The target is a protease inhibitor I42 family protein from Spirosoma.

Target sequence: MKTIQVTDSVSQETIAVAEGDQIELRLEENPTTGYRWEITQINNEQLTIVNNAYTLYESAGIGGGGIRTVHIHVLRVGTGQLVLENRQSWSNDVYKSFTLSYQPE

Starting binder: GKLELEKMTVDQFRRFADFMYKNLDTVTDEQLRKFLEDLLPDLDDSMFEQARKMVEFFKGDKVLFAEFAVYMRGKVLANQ

Modelled complex:
């Protein structure tokens, strides 16, 4: 069992996962404009979300942003994708997208 | 339709922001609809649902709403 660290600031290669692995996804988010990361594609037989939290940067001023941290458990091994979109919750407007591709070890 | 806050007049946006800031934590759907019907002559059900989701997004966090309102006022002014 291992924890895989993933961020939106680097190119993402397909990650190798095993049953019982955890993924800590850290994505930058600025909700002062109404935008938040939302999961738009997940295979719930393979992955489950165990925590999803936002933390403001300590150095943030008015209108500053922070980090969305999503903790994910691998329930069943298989190939797939997790997709998130940084969306304005009321309008369907998408600021950016993030795709995490995964496969068996 | 779309609820496009930046297309409001400055007066409409000020009234919207004041209402939201004062009422975020307590407003019912009925109160919100009545307010928006007065504010927006062409309000439709889709626009109302977007406003309701906006209340849900900001509920419990008036500081975040105030920051959003400052950001959005800039867009309203630019769109005049």
């Amino acid at each position: 069992m291992k924890t895989i660290q993933v961020t939106d600031s680097v190119s993402q290669e397909t990650i190798a996962v095993a049953e019982g692995d955890q993924i800590e996804l850290r994505l930058e988010e600025n909700p002062t404009t109404g935008y938040r990361w939302e999961i738009t594609q997940i295979n719930n037989e393979q992955l489950t979300i165990v925590n999803n939290a936002y933390t403001l940067y300590e150095s943030a001023g008015i209108g500053g942003g922070g980090i969305r941290t999503v903790h994910i458990h691998v329930l069943r091994v298989g190939t797939g994708q997790l997709v998130l979109e940084n969306r304005q919750s009321w309008s369907n407007d998408v600021y950016k997208s993030f795709t995490l591709s995964y496969q068996p070890e | 339709g779309k609820l496009e806050l930046e297309k409001m007049t400055v007066d409409q946006f000020r009234r919207f922001a004041d209402f939201m800031y004062k009422n975020l934590d307590t407003v019912t759907d009925e109160q919100l609809r009545k307010f928006l019907e007065d504010l927006l002559p062409d309000l439709d059900d889709s626009m109302f649902e977007q406003a309701r989701k906006m209340v849900e997004f900001f509920k419990g966090d008036k500081v975040l709403f105030a920051e959003f309102a400052v950001y959005m006022r800039g867009k309203v002014l630019a769109n005049q």

Nothing here is measured in a lab; every structure and every outcome is a computed prediction.

## Variant 1: Q50F and F57Q

Here Q50F and F57Q are examined together. Predicted binding is greatly diminished. In the starting binder both positions lie in helix 3: Gln50 rests on the target's Trp90, while Phe57 spans its Pro31, Gly34, Arg36, Ser89 and Trp90. The variant has no reliable placement on the target. Trading that broad ring for a polar amide is a plausible cause, though the added bulk at position 50 may also contribute. The starting design remains the running best.

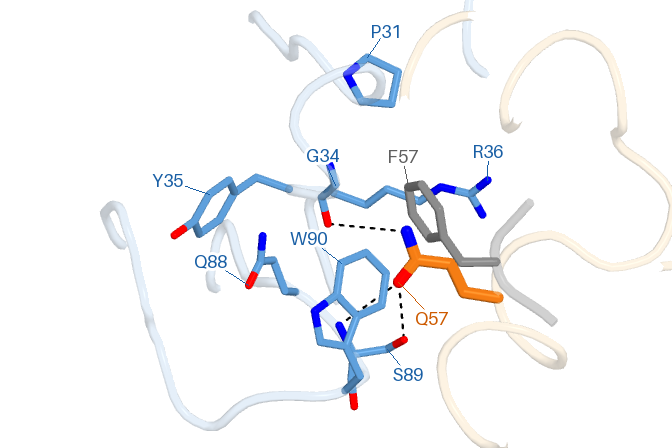
F57Q near the target's Pro31, Gly34, Arg36 and Trp90, with the old side chain in gray, the new one in orange and target residues in blue. Each close-up shows one of several predicted models, with close polar atoms joined by dashes; the text counts only contacts that most of the models share.

## Variant 2: L64Q and E67N

If L64Q and E67N are engineered into helix 4, the target is expected to find the binder a looser partner. Leu64 covers the target's Pro31 and Thr32, but Gln64 keeps only Pro31. Glu67 lies against the target's Thr32 and Ile62, but the shorter Asn67 keeps only Ile62. Both positions let go of Thr32, which may explain the loss, although their shares cannot be separated. Neither change is kept.

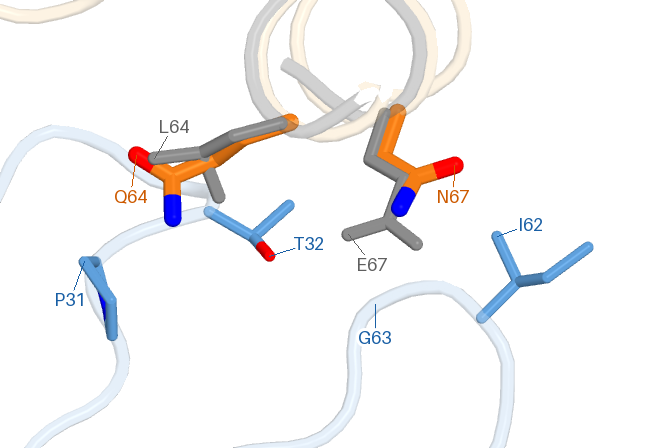
L64Q and E67N beside the target's Pro31, Thr32, Ile62 and Gly63.

## Variant 3: F68K

In silico, F68K should sharply lower affinity for the target. The binder's Phe68, in helix 4, sits against the target's Thr32, Thr33 and Trp90. With lysine there, no dependable complex emerges. A flexible, charged chain is probably a poor substitute for a flat ring among threonine methyl groups and an indole. Phe68 stays.

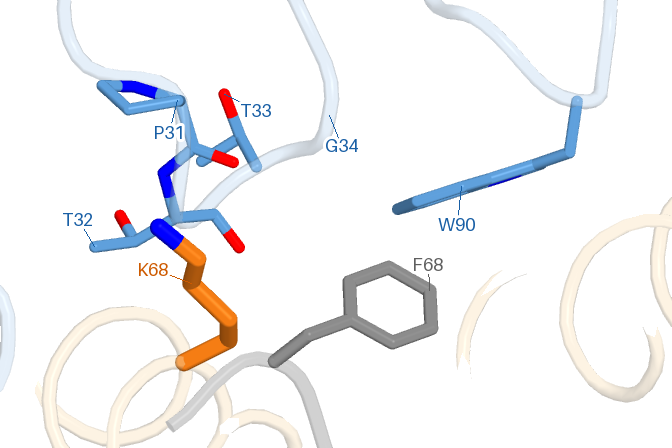
F68K with the target's Thr32, Thr33 and Trp90.

## Variant 4: F68Q

Carrying F68Q, the binder is predicted to attach much less firmly. The ring's contacts with the target's two threonines and Trp90 again give way to an uncertain binding position. Glutamine is neutral, so charge alone is unlikely to explain the lysine result. The change is dropped.

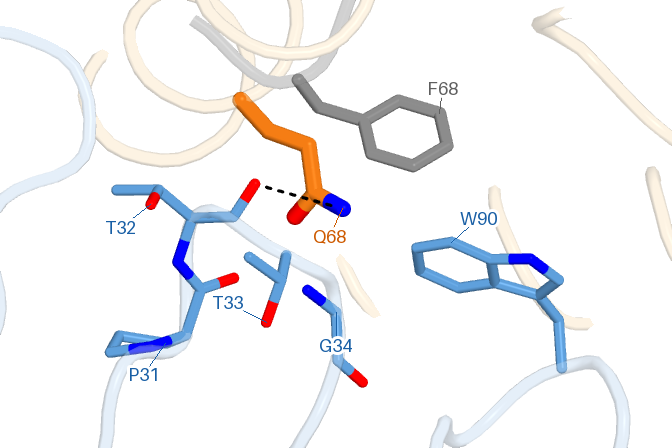
F68Q with the target's Thr32, Thr33, Gly34 and Trp90.

## Variant 5: D42N

For the D42N variant, the modelled interface binds about the same. Position 42 lies in a binder loop, and neither aspartate nor asparagine holds a lasting contact with the target. Removing this negative charge appears to matter little, and the running best is unchanged.

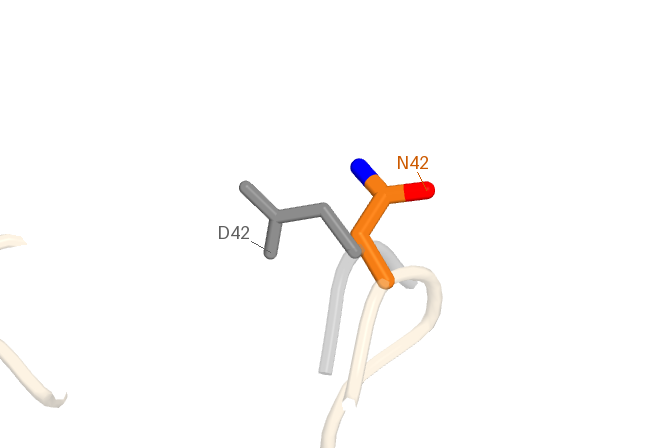
D42N, with no target residue near enough to be drawn.

## Variant 6: F68M

Here F68M is examined. Computed binding is greatly diminished by it. Methionine is hydrophobic, like the phenylalanine it replaces against the target's Thr32, Thr33 and Trp90, yet the binder finds no convincing seat. This suggests that the site needs the breadth and rigidity of a ring as well as a nonpolar surface. Phe68 is retained.

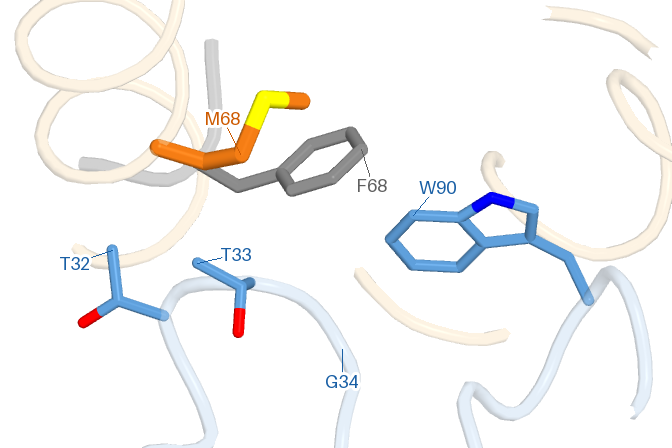
F68M next to the target's Thr32, Thr33 and Trp90.

## Variant 7: E67K and F68R

If E67K and F68R are introduced, the binder is predicted to be a far looser partner. One change reverses the charge beside the target's Thr32 and Ile62; the other replaces the ring against its Thr32, Thr33 and Trp90. No trustworthy arrangement results. Losing the ring could suffice, given the earlier changes at position 68, so little can be concluded about Lys67. Both are discarded.

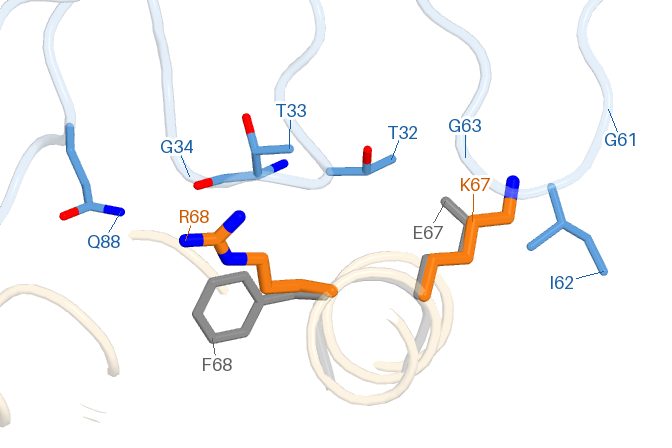
E67K and F68R, overlaid on the earlier design's pose, near the target's Thr32, Thr33, Ile62 and Gly63.

## Variant 8: F68Y

In silico, F68Y should raise affinity for the target. The binder's Tyr68 meets the same target residues as Phe68: Thr32, Thr33 and Trp90. It preserves the aromatic ring and adds a hydroxyl, but no new hydrogen bond to the target appears, so the contacts leave the gain unexplained. This variant becomes the running best.

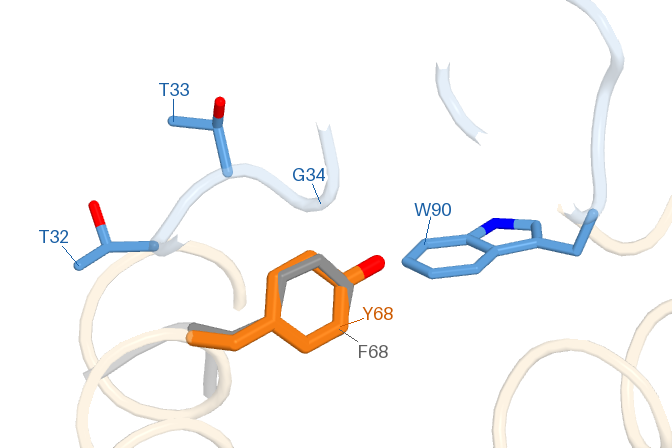
F68Y alongside the target's Thr32, Thr33, Gly34 and Trp90.

## Variant 9: M54V and M72Q

Carrying M54V and M72Q, the binder is expected to attach more firmly. In helix 3, Val54 leans on the target's Trp90 as Met54 did. Position 72, in helix 4, has no persistent target contact before or after. Meanwhile the binder's Phe57 regains its original contact with the target's Pro31 and adds one with Tyr35. The compact valine may let that ring settle differently, but neither change is tested alone. Both join Tyr68 in the running best.

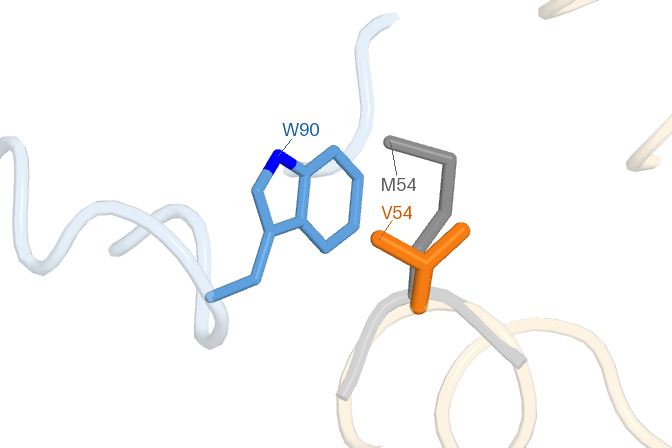
M54V beside the target's Trp90.

## Variant 10: Y71L

For the Y71L variant, predicted binding is essentially unchanged. In the binder's helix 4, Tyr71 touches the target's Thr33, whereas Leu71 touches the neighboring Thr32. One nonpolar contact seems to stand in for the other, so a ring looks optional here. The running best keeps Tyr71.

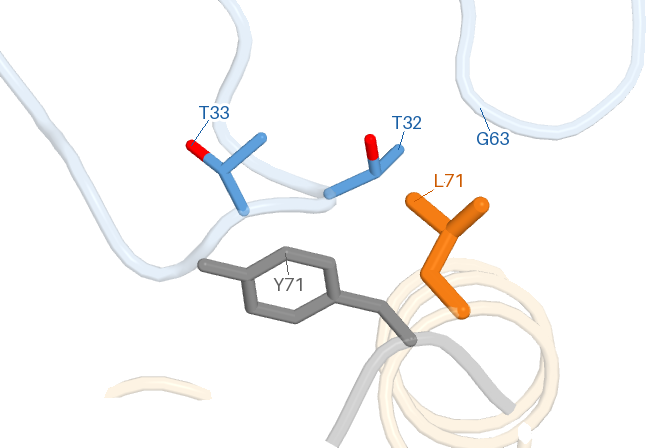
Y71L near the target's Thr32, Thr33 and Gly63.

## Variant 11: Q50S

Here Q50S is examined. Modelled binding is largely unaffected by it. The binder's Gln50 lies against the target's Trp90, while the smaller Ser50 hydrogen-bonds to that residue's backbone instead. The new bond may simply offset the lost packing. The change is not carried forward.

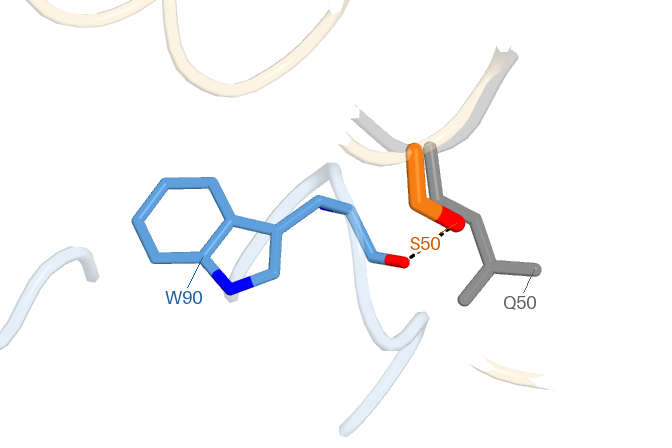
Q50S next to the target's Trp90.

## Variant 12: F48L and Y68F

If F48L and Y68F are engineered into the binder, the target should find it a roughly unchanged partner in the prediction. Position 48, in helix 3, makes no consistent target contact with either side chain. Phe68 preserves the contacts of Tyr68 with the target's Thr32, Thr33 and Trp90. Tyrosine's earlier advantage may depend on its surroundings, or Leu48 may mask its loss. The running best stands.

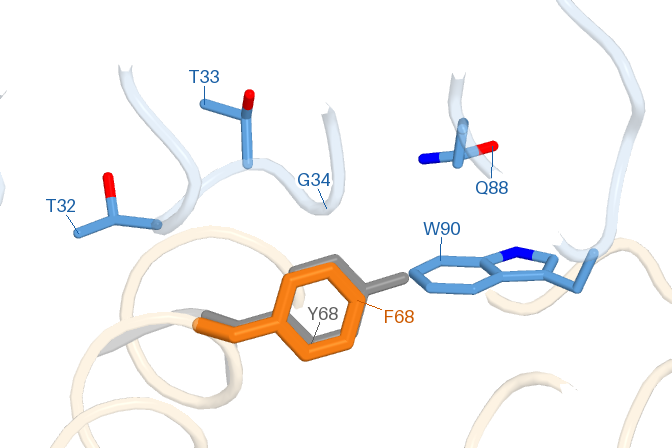
Y68F with the target's Thr32, Thr33, Gly34 and Trp90.

## Variant 13: V54I

In silico, V54I should not appreciably alter affinity. Both of these beta-branched binder side chains rest on the target's Trp90. There appears to be room for the extra carbon, with no benefit from it. Val54 remains.

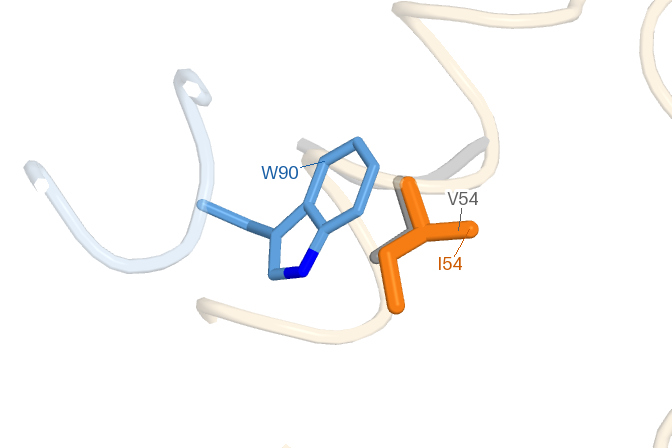
V54I against the target's Trp90.

## Variant 14: F57H and E67A

Carrying F57H and E67A, the binder is predicted to attach far less firmly. Phe57 covers the target's Pro31, Gly34, Tyr35, Arg36 and Trp90, and its backbone hydrogen-bonds to Arg36. His57 keeps all of this except Tyr35, and adds hydrogen bonds to Arg36 and the Pro31 backbone. Ala67 only grazes the target's Thr32, Ile62 and Gly63, where Glu67 sat against the first two.

The extra hydrogen bonds do not rescue the pair. The smaller, more polar ring, the shortened side chain at 67, or both could be responsible. Neither change is adopted.

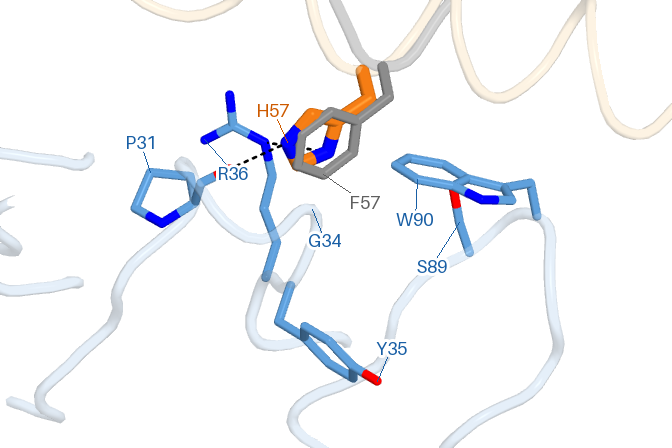
F57H among the target's Pro31, Gly34, Tyr35, Arg36 and Trp90.

## Variant 15: V54M and Y68F

For the variant with V54M and Y68F, the computed interface binds worse. Both binder positions return to their starting residues. Met54 still touches the target's Trp90, and Phe68 its Thr32, Thr33 and Trp90, but the binder's Glu67 loses contact with the target's Ile62. Since Y68F is tolerated in variant 12, methionine is a reasonable suspect, though the changes may act jointly. Val54 and Tyr68 stay.

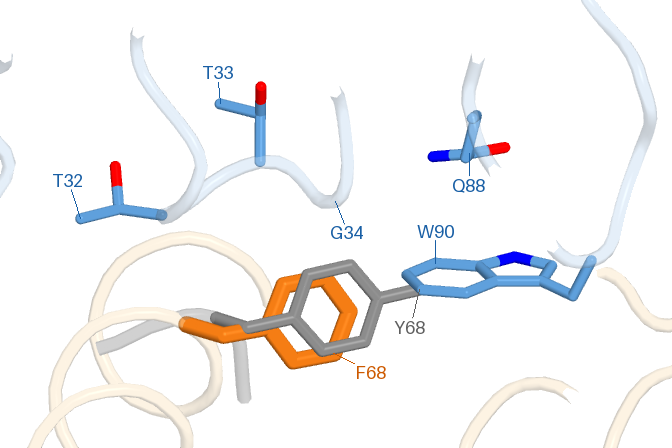
Y68F near the target's Thr32, Thr33, Gln88 and Trp90.

## Variant 16: L64I

Here L64I is examined. Predicted binding is enhanced by it. Like leucine, the binder's Ile64 covers the target's Pro31 and Thr32, and the new contacts arise elsewhere. The binder's loop residue Asp61 forms a salt bridge with the target's Arg36, its Glu67 hydrogen-bonds to the target's Gly63 backbone, and its Tyr68 reaches the target's Gly34. Moving the branch closer to the backbone may seat helix 4 and the preceding loop more snugly. The change enters the running best.

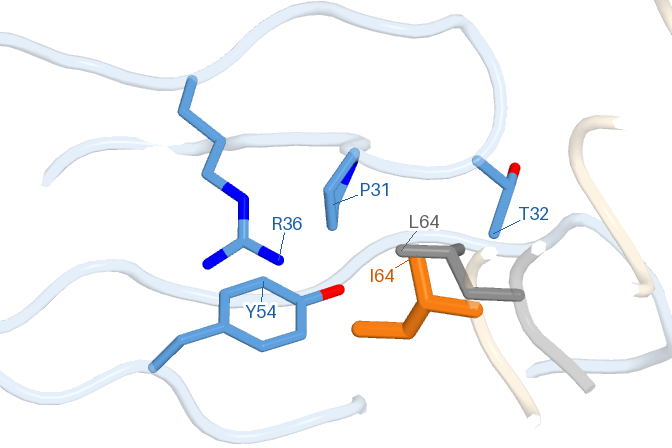
L64I beside the target's Pro31, Thr32, Arg36 and Tyr54.

## The final design

The overall best carries M54V, L64I, F68Y and M72Q. Its interface is modelled with confidence, and it is predicted to bind far better than the starting design.

Final binder: GKLELEKMTVDQFRRFADFMYKNLDTVTDEQLRKFLEDLLPDLDDSMFEQARKVVEFFKGDKVIFAEYAVYQRGKVLANQ

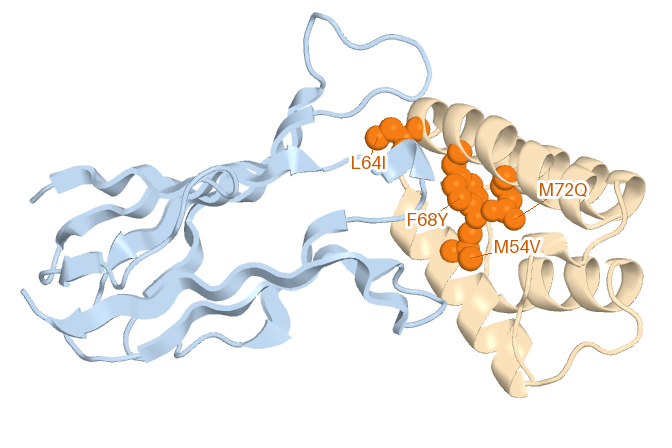
The final complex, with the target in pale blue, the binder in pale orange and side chains that differ from the start as orange spheres.

## What this target wants

The predictions favor a binder that surrounds the target's Trp90 and covers its Pro31 to Arg36 stretch. The clearest requirement is an aromatic ring at binder position 68, with tyrosine matching or beating phenylalanine. Phe57 makes the broadest contact and appears worth preserving, although it is only ever replaced alongside another change.

Around the target's Trp90, the binder's Lys53 and Phe58 provide packing, valine or isoleucine suits position 54, and glutamine or serine serves at 50. Over the target's Pro31 and Thr32, isoleucine is favored at binder position 64. The binder's Asp61 and Glu67 supply polar links to the target's Arg36 and Gly63 backbone, while position 71 accepts tyrosine or leucine.

The predictions argue against nonaromatic side chains at 68, even hydrophobic methionine. More tentatively, because the evidence comes from paired changes, they disfavor polar replacements at 57 and 64, methionine at 54 and shorter side chains at 67. Added hydrogen bonds bring no assured gain when packing is given up.